An antibody Fv against the bacterial protein TsaE

The starting design was an antibody Fv that lay across a loop of its target and reached the strands and helices on either side. The target was TsaE, a tRNA threonylcarbamoyladenosine biosynthesis protein from the Bacteroidota/Chlorobiota group. Nothing was measured in a laboratory: every structure and outcome came from computation.

Target: MKLGKFTTKNQKETYDLGFRFADELKPGNVVALFGDLGAGKTEFIKGICAYFKVDELVNSPTFTIMNQYIGELDENEIPILHIDLYRIKKSSELKEIGFDEIIFSNDSIKLVEWADKAFGVLPPDTYSINISFKKNNENERIITID

Starting design: VH: QVQLVQSGAEVKKPGASVKVSCKASGYTYPINGVHWVRQAPGQGLEYMGWIDVQDDEANYAQKFQGRVTMTRDTSISTVYMEVRRLRSDDTAVYYCATNIFILYVWGQGTLVTVSS VL: DIVMTQSPSSLSASVGDRVTITCRASQNISSYLHWYQHEPGKAPKLLIYAASHLLGGVTSRFSGSGSGTDFTLTISTLQPEDFATYYCLQTFNPPITFGGGTKVDIK

Folding the sequences together gives this model.
Amino acid sequence: MKLGKFTTKNQKETYDLGFRFADELKPGNVVALFGDLGAGKTEFIKGICAYFKVDELVNSPTFTIMNQYIGELDENEIPILHIDLYRIKKSSELKEIGFDEIIFSNDSIKLVEWADKAFGVLPPDTYSINISFKKNNENERIITID
Amino acid sequence: QVQLVQSGAEVKKPGASVKVSCKASGYTYPINGVHWVRQAPGQGLEYMGWIDVQDDEANYAQKFQGRVTMTRDTSISTVYMEVRRLRSDDTAVYYCATNIFILYVWGQGTLVTVSS
Amino acid sequence: DIVMTQSPSSLSASVGDRVTITCRASQNISSYLHWYQHEPGKAPKLLIYAASHLLGGVTSRFSGSGSGTDFTLTISTLQPEDFATYYCLQTFNPPITFGGGTKVDIK
């Protein structure tokens, strides 16, 4: 898939873009999602999870910080770690939850919402997904994948 | 891709100030912070501090407290680093660097020469 | 501040040599240790992050190991382009701090 800037017209298109993007992902990869509350980060993640045939209900783990799903790639199970850092206040809290052991794992795909809270701790080859509202259009999003 | 472009080389006298700019372009996400690192001739890399671009808060390494000011202008995607009361031992190449994890994207460096 | 002690401070080596550089942290920094290559006139270049993870696009001659307080950068077969200064960097606790550097010179 060609990376870059996209415009989506609704939640379904955001979901579908997540699905198409997921083809780029392999075990060990990290995806950092940026955007304001309600921008569509979780909808994009639902698309990724659908690509990997995740059967579990995909919701943002805002209070639990992390959910683990079991995905499938080429007939192999792969862990998908869905992490939401919204409630993290200090970088030391990431150490307390063992974030480095999770994020540097080679066997899982990590999807990190509110990734700006992970300053100094994400791998340099992390995929970055920025989701913003299009001005004067409540349903449209500008999604930049890098 | 993300690029950091710094202002050009400067020559200053002792006691003067220098203000180096670092402009970000090609980014696909909000830059959380910009770090500054310098290298004096014959010396190693020295961390100076960083500015959180979102809340305009700067954190300085102890050596630079009181002489260094870091600021931002988000309207032009630019941060600035100013060193006041320059001394000859402030002669160095000054780098800006950023990433959401570690110092991965670096500016090209700005040579500041302090000589009488 | 976390002090990063790098050794040796300099070394002379020939093309084809195996080179080992060490970095010791003054406290446990888990795997928050990164290795940079710095050539005069260029910006520092990230080689290894999180102690052992080779950055994409970096030659596999470079490898890193260690955790906690003791870390090693290895260049398996030194090439002409590898003559540079190498730095470790910790990002475990602010302020982030570099090691003193290891200059690798041609013999």

Heavy and light chain residues carry the prefixes H: and L:, target residues have none, and numbering is sequential along each chain. CDR-H1 rested on the strands, CDR-H3 met the loop around Leu122, and the light chain covered Pro124 and the helical residues Lys95, Asp100 and Phe104. Each trial was compared with the baseline, the best design up to that point.

The first trial, H:F101Q, replaced a CDR-H3 ring that lay against Phe104, Val121 and Leu122. It was predicted to weaken binding, and the variant could not be placed reliably. A polar amide probably suited this oily patch poorly.

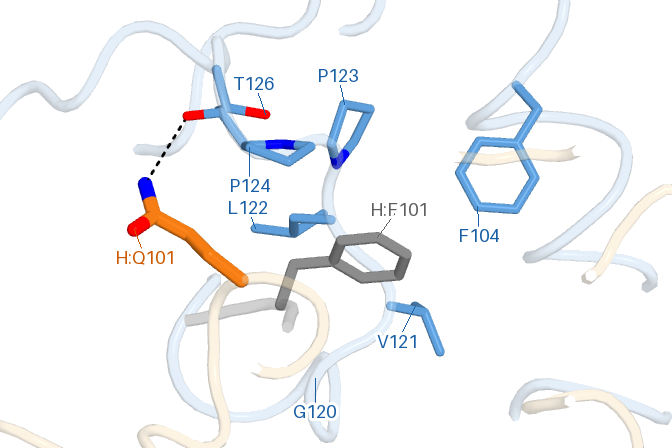
H:F101Q near Phe104, Val121 and Leu122, with the old side chain gray, the new one orange and target residues blue. These views use one predicted model apiece and draw its polar contacts as dashes; the description keeps to bonds found in a majority of the models.

The second trial paired H:Y29F, at a CDR-H1 tyrosine touching Ser128, with H:F101Y on that same patch. Predicted binding weakened, and the docking became uncertain. One ring had lost a hydroxyl and the other had gained one, but their effects could not be separated.

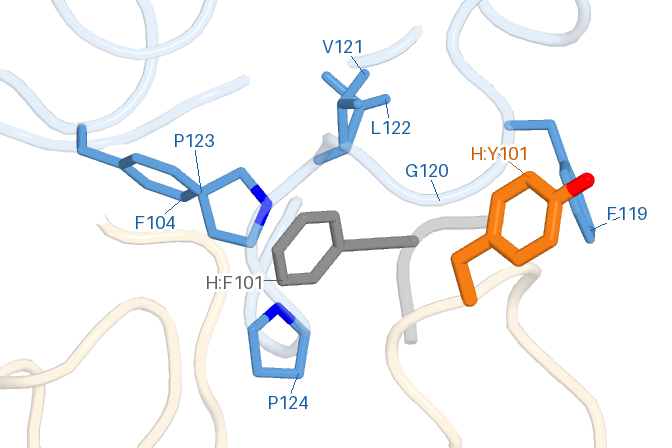
H:F101Y laid onto the baseline pose, beside Phe104, Val121 and Leu122.

Next, H:F101W enlarged the ring facing Val121 and Leu122. This was predicted to weaken binding, leaving no dependable pose. The indole may have been too bulky, which suggested that shape mattered here as well as hydrophobicity.

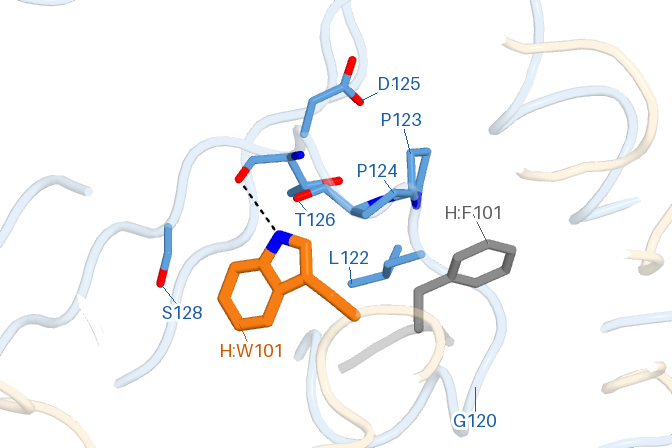
H:F101W near Leu122, Pro124 and Thr126.

The fourth trial combined H:N32H in CDR-H1 with H:I102G in CDR-H3. The asparagine had grazed Asp116 and Phe119, and the isoleucine Gly120 and Pro124. Together the swaps were predicted to weaken binding, and no clear arrangement emerged. Such faint contacts did little to explain it, although glycine could have loosened the loop.

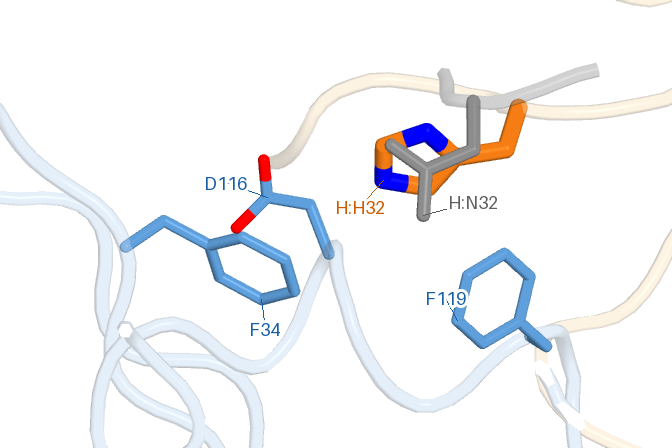
H:N32H near Phe34, Asp116 and Phe119.

In CDR-L1, L:Y32H exchanged a tyrosine that rested on Asp100 and Val121. Weaker binding was predicted, with the Fv's position in doubt. The smaller, more polar imidazole perhaps could not span the two residues.

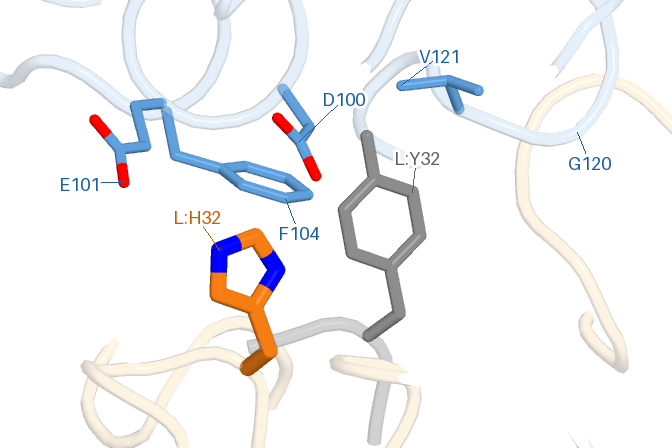
L:Y32H near Asp100, Phe104 and Val121.

The sixth trial, H:T28V, altered a CDR-H1 threonine that touched Thr144 and Asp146 and hydrogen-bonded to the latter. The swap was predicted to weaken binding and gave no trustworthy pose. Valine has nearly the same shape but no hydroxyl, so the missing hydrogen bond was a plausible cause.

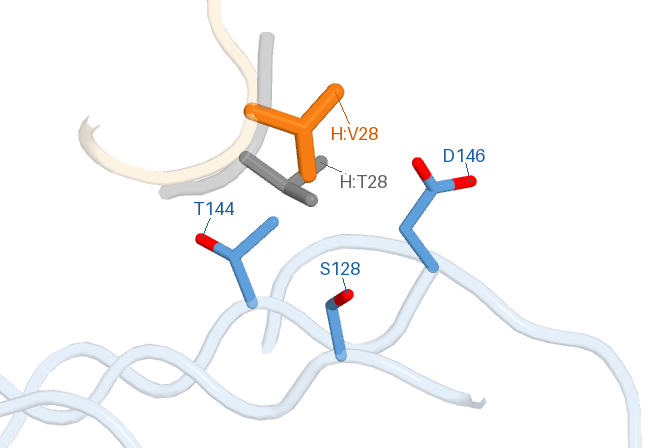
H:T28V near Ser128, Thr144 and Asp146.

Two CDR-H3 swaps followed: H:N99V, at a residue without lasting target contact, and H:F101I, at the ring on Phe104, Val121 and Leu122. The pair weakened predicted binding and left the complex poorly defined. A branched chain may have been a poor substitute for a flat ring, though the valine could also have been responsible.

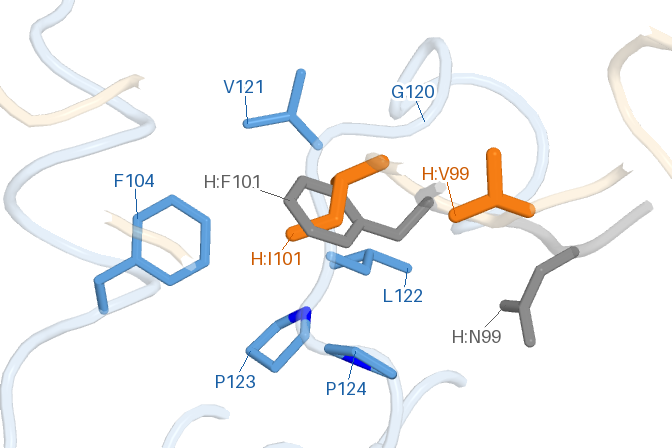
H:F101I and H:N99V, with Phe104, Val121 and Leu122.

The eighth trial joined H:Y29F, beside Ser128, to H:Y104I, which removed a CDR-H3 ring lying on Pro124. Binding was predicted to weaken, and no convincing pose was found. Aromatic rings stack well on proline, but neither swap was tested alone.

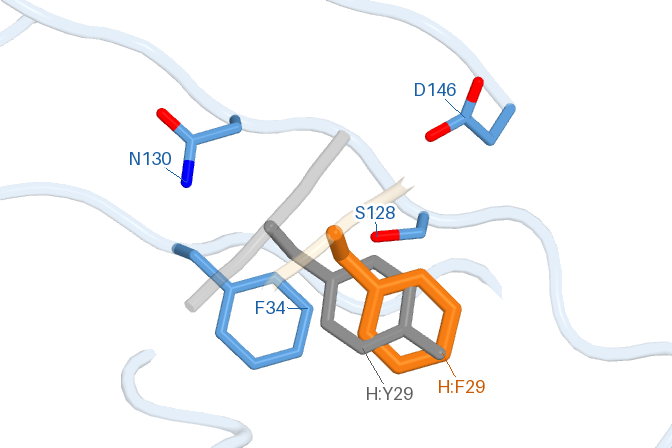
H:Y29F near Phe34, Ser128 and Asn130.

L:S31G then removed a CDR-L1 side chain that only brushed Asp100 and Phe104. It was predicted to weaken binding, with the placement unresolved. The light contacts offered little explanation; a more flexible loop was one possibility.

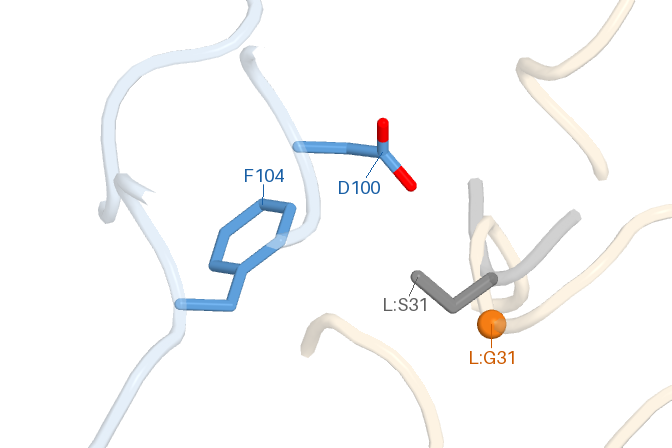
L:S31G near Asp100 and Phe104.

The tenth trial, H:L103R, put a charge at a CDR-H3 position with no consistent target contact. It was predicted to strengthen binding and became the baseline. The arginine itself only skimmed Pro124, but the pose shifted. H:Phe101 reached Ala32 and Phe34, H:Ile102 formed a backbone-to-backbone hydrogen bond with Leu122, and H:Tyr104 left Pro124. The benefit therefore seemed indirect, arising from a reseating of CDR-H3.

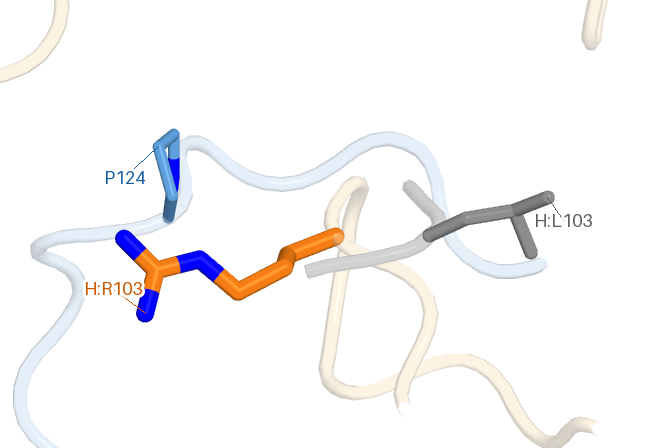
H:L103R beside Pro124.

The eleventh trial combined H:I31N, at a CDR-H1 residue with no regular target partner, and L:F92L in CDR-L3, where the phenylalanine lay against Lys95 and hydrogen-bonded to it through its own backbone. The pair strengthened predicted binding and was carried forward. H:Asn31 now met Phe119, while L:Leu92 still touched Lys95 but turned its backbone hydrogen bond to Ser91. H:Tyr29 and H:Phe101 traded Phe34 for Phe119, the backbone of L:Asn28 bonded to Lys95, and that of H:Thr28 lost a bond to Asn130. Closer packing around Phe119 may have helped, but neither swap could be credited alone.

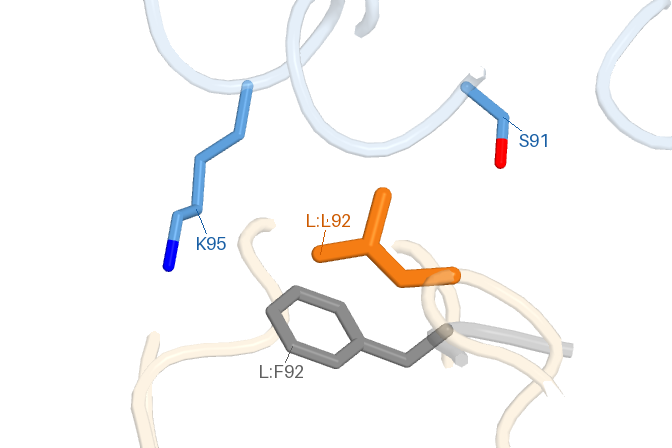
L:F92L beside Ser91 and Lys95.

L:L92V next shortened the leucine that touched Lys95 and bonded through its backbone to Ser91. Predicted binding was essentially unchanged, so the baseline kept leucine. Valine made only a glancing contact with Ser91, while L:Asn93 gained a hydrogen bond to that serine, perhaps in compensation.

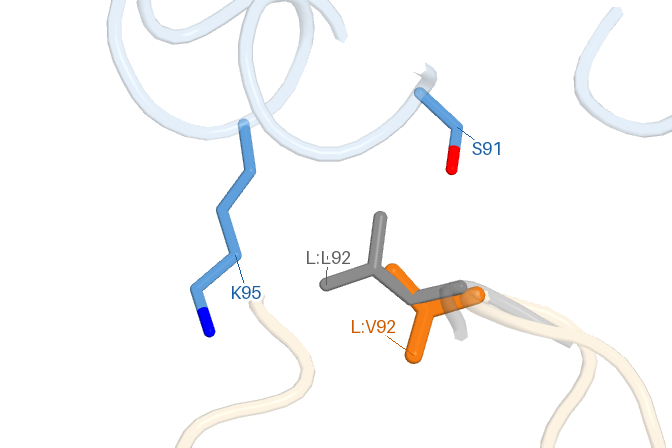
L:L92V beside Ser91 and Lys95.

The thirteenth trial brought together H:Y29S and L:Y32H. H:Tyr29 had lain on Phe119 and Ser128, while L:Tyr32 had covered Asp100, Phe104 and Val121 and hydrogen-bonded to the backbone of Asp100. The swaps were predicted to weaken binding greatly, and the pose became unreliable. Both tyrosines probably supplied useful surface, but only the histidine swap had been tried alone, on an earlier baseline.

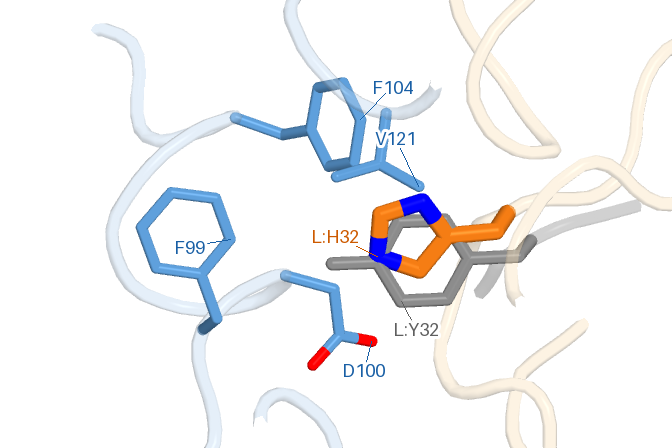
L:Y32H laid onto the baseline pose, near Asp100, Phe104 and Val121.

H:F101Q was then tried on the current baseline, where the ring sat among Ala32, Phe119, Leu122 and Thr126. Predicted binding weakened sharply, with no settled pose. Glutamine presumably could not replace the ring's broad nonpolar face.

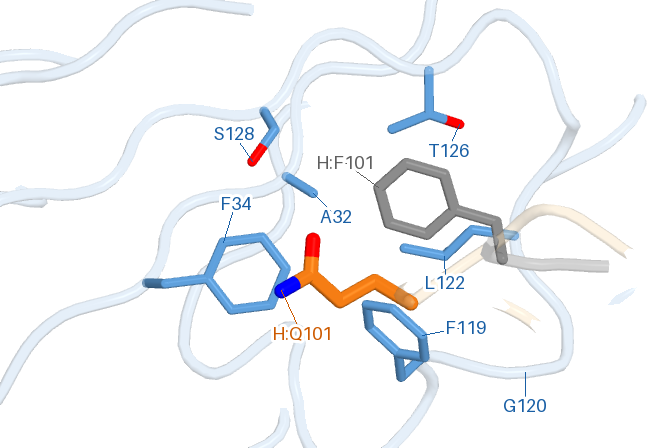
H:F101Q laid onto the baseline pose, among Ala32, Phe119, Leu122 and Thr126.

The fifteenth trial, H:F101D, replaced the ring in that pocket with a carboxylate. Much weaker binding was predicted, and the docking was again doubtful. Aspartate would fill less of the space, and burying its charge would probably be costly.

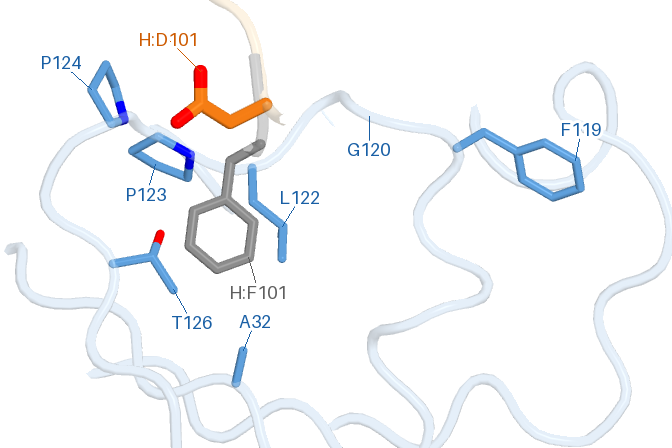
H:F101D near Ala32, Phe119, Leu122 and Thr126.

L:N93D introduced a carboxylate in CDR-L3, at an asparagine that had no stable target contact in the baseline. It was predicted to strengthen binding and was kept. The aspartate hydrogen-bonded to Ser91, and L:Ser30 settled against Asp100. A charged group can accept a hydrogen bond more strongly than an amide, and nearby Lys95 may have favored it, though no salt bridge appeared.

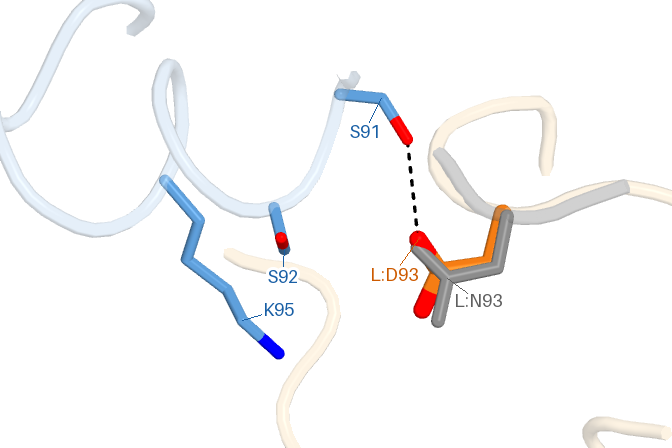
L:N93D near Ser91, Ser92 and Lys95.

The seventeenth trial was H:I102G on its own. By now the isoleucine nestled against Phe104 and the stretch from Val121 to Pro124, its backbone bonded to that of Leu122. The swap was predicted to weaken binding severely and yielded no credible pose. Glycine removed the packing surface and may have made the backbone pairing harder to hold.

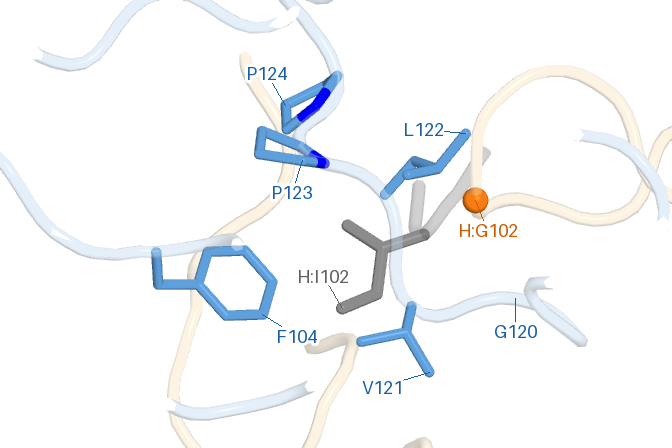
H:I102G near Phe104, Val121, Leu122, Pro123 and Pro124.

The best design overall carried H:I31N, H:L103R, L:F92L and L:N93D. It was predicted to bind much more strongly than the starting design, although its modelled interface was only moderately certain.

Final design: VH: QVQLVQSGAEVKKPGASVKVSCKASGYTYPNNGVHWVRQAPGQGLEYMGWIDVQDDEANYAQKFQGRVTMTRDTSISTVYMEVRRLRSDDTAVYYCATNIFIRYVWGQGTLVTVSS VL: DIVMTQSPSSLSASVGDRVTITCRASQNISSYLHWYQHEPGKAPKLLIYAASHLLGGVTSRFSGSGSGTDFTLTISTLQPEDFATYYCLQTLDPPITFGGGTKVDIK

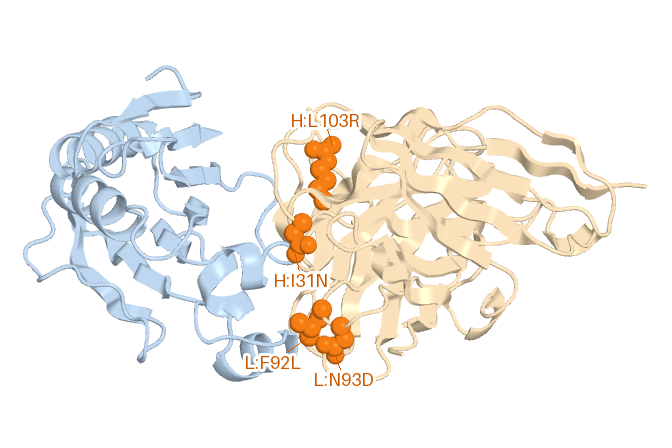
The final complex, with the target pale blue, the binder pale orange and side chains that differ from the start as orange spheres.

The predictions favored a hydrophobic CDR-H3 core against the target's Phe119 to Thr126 loop. H:Phe101 filled the pocket beside Ala32, Phe34 and Leu122, and every variant that replaced it fared worse. H:Ile102 supplied nonpolar bulk and a backbone bond to Leu122, while arginine was preferred to leucine at H:103, apparently for its effect on the pose. H:Tyr29 lay on Phe119, and L:Tyr49, though never varied, covered Phe104, Pro123 and Pro124.

Along the helices, the predictions favored polar partners: L:Ser31 and L:Tyr32 for Asp100, and L:Asp93 for Ser91, with either leucine or valine at L:92. They argued against polar or oversized side chains at H:101, histidine at L:32, glycine at H:102 or L:31 and, at least in the starting pose, losing the hydroxyl of H:Thr28.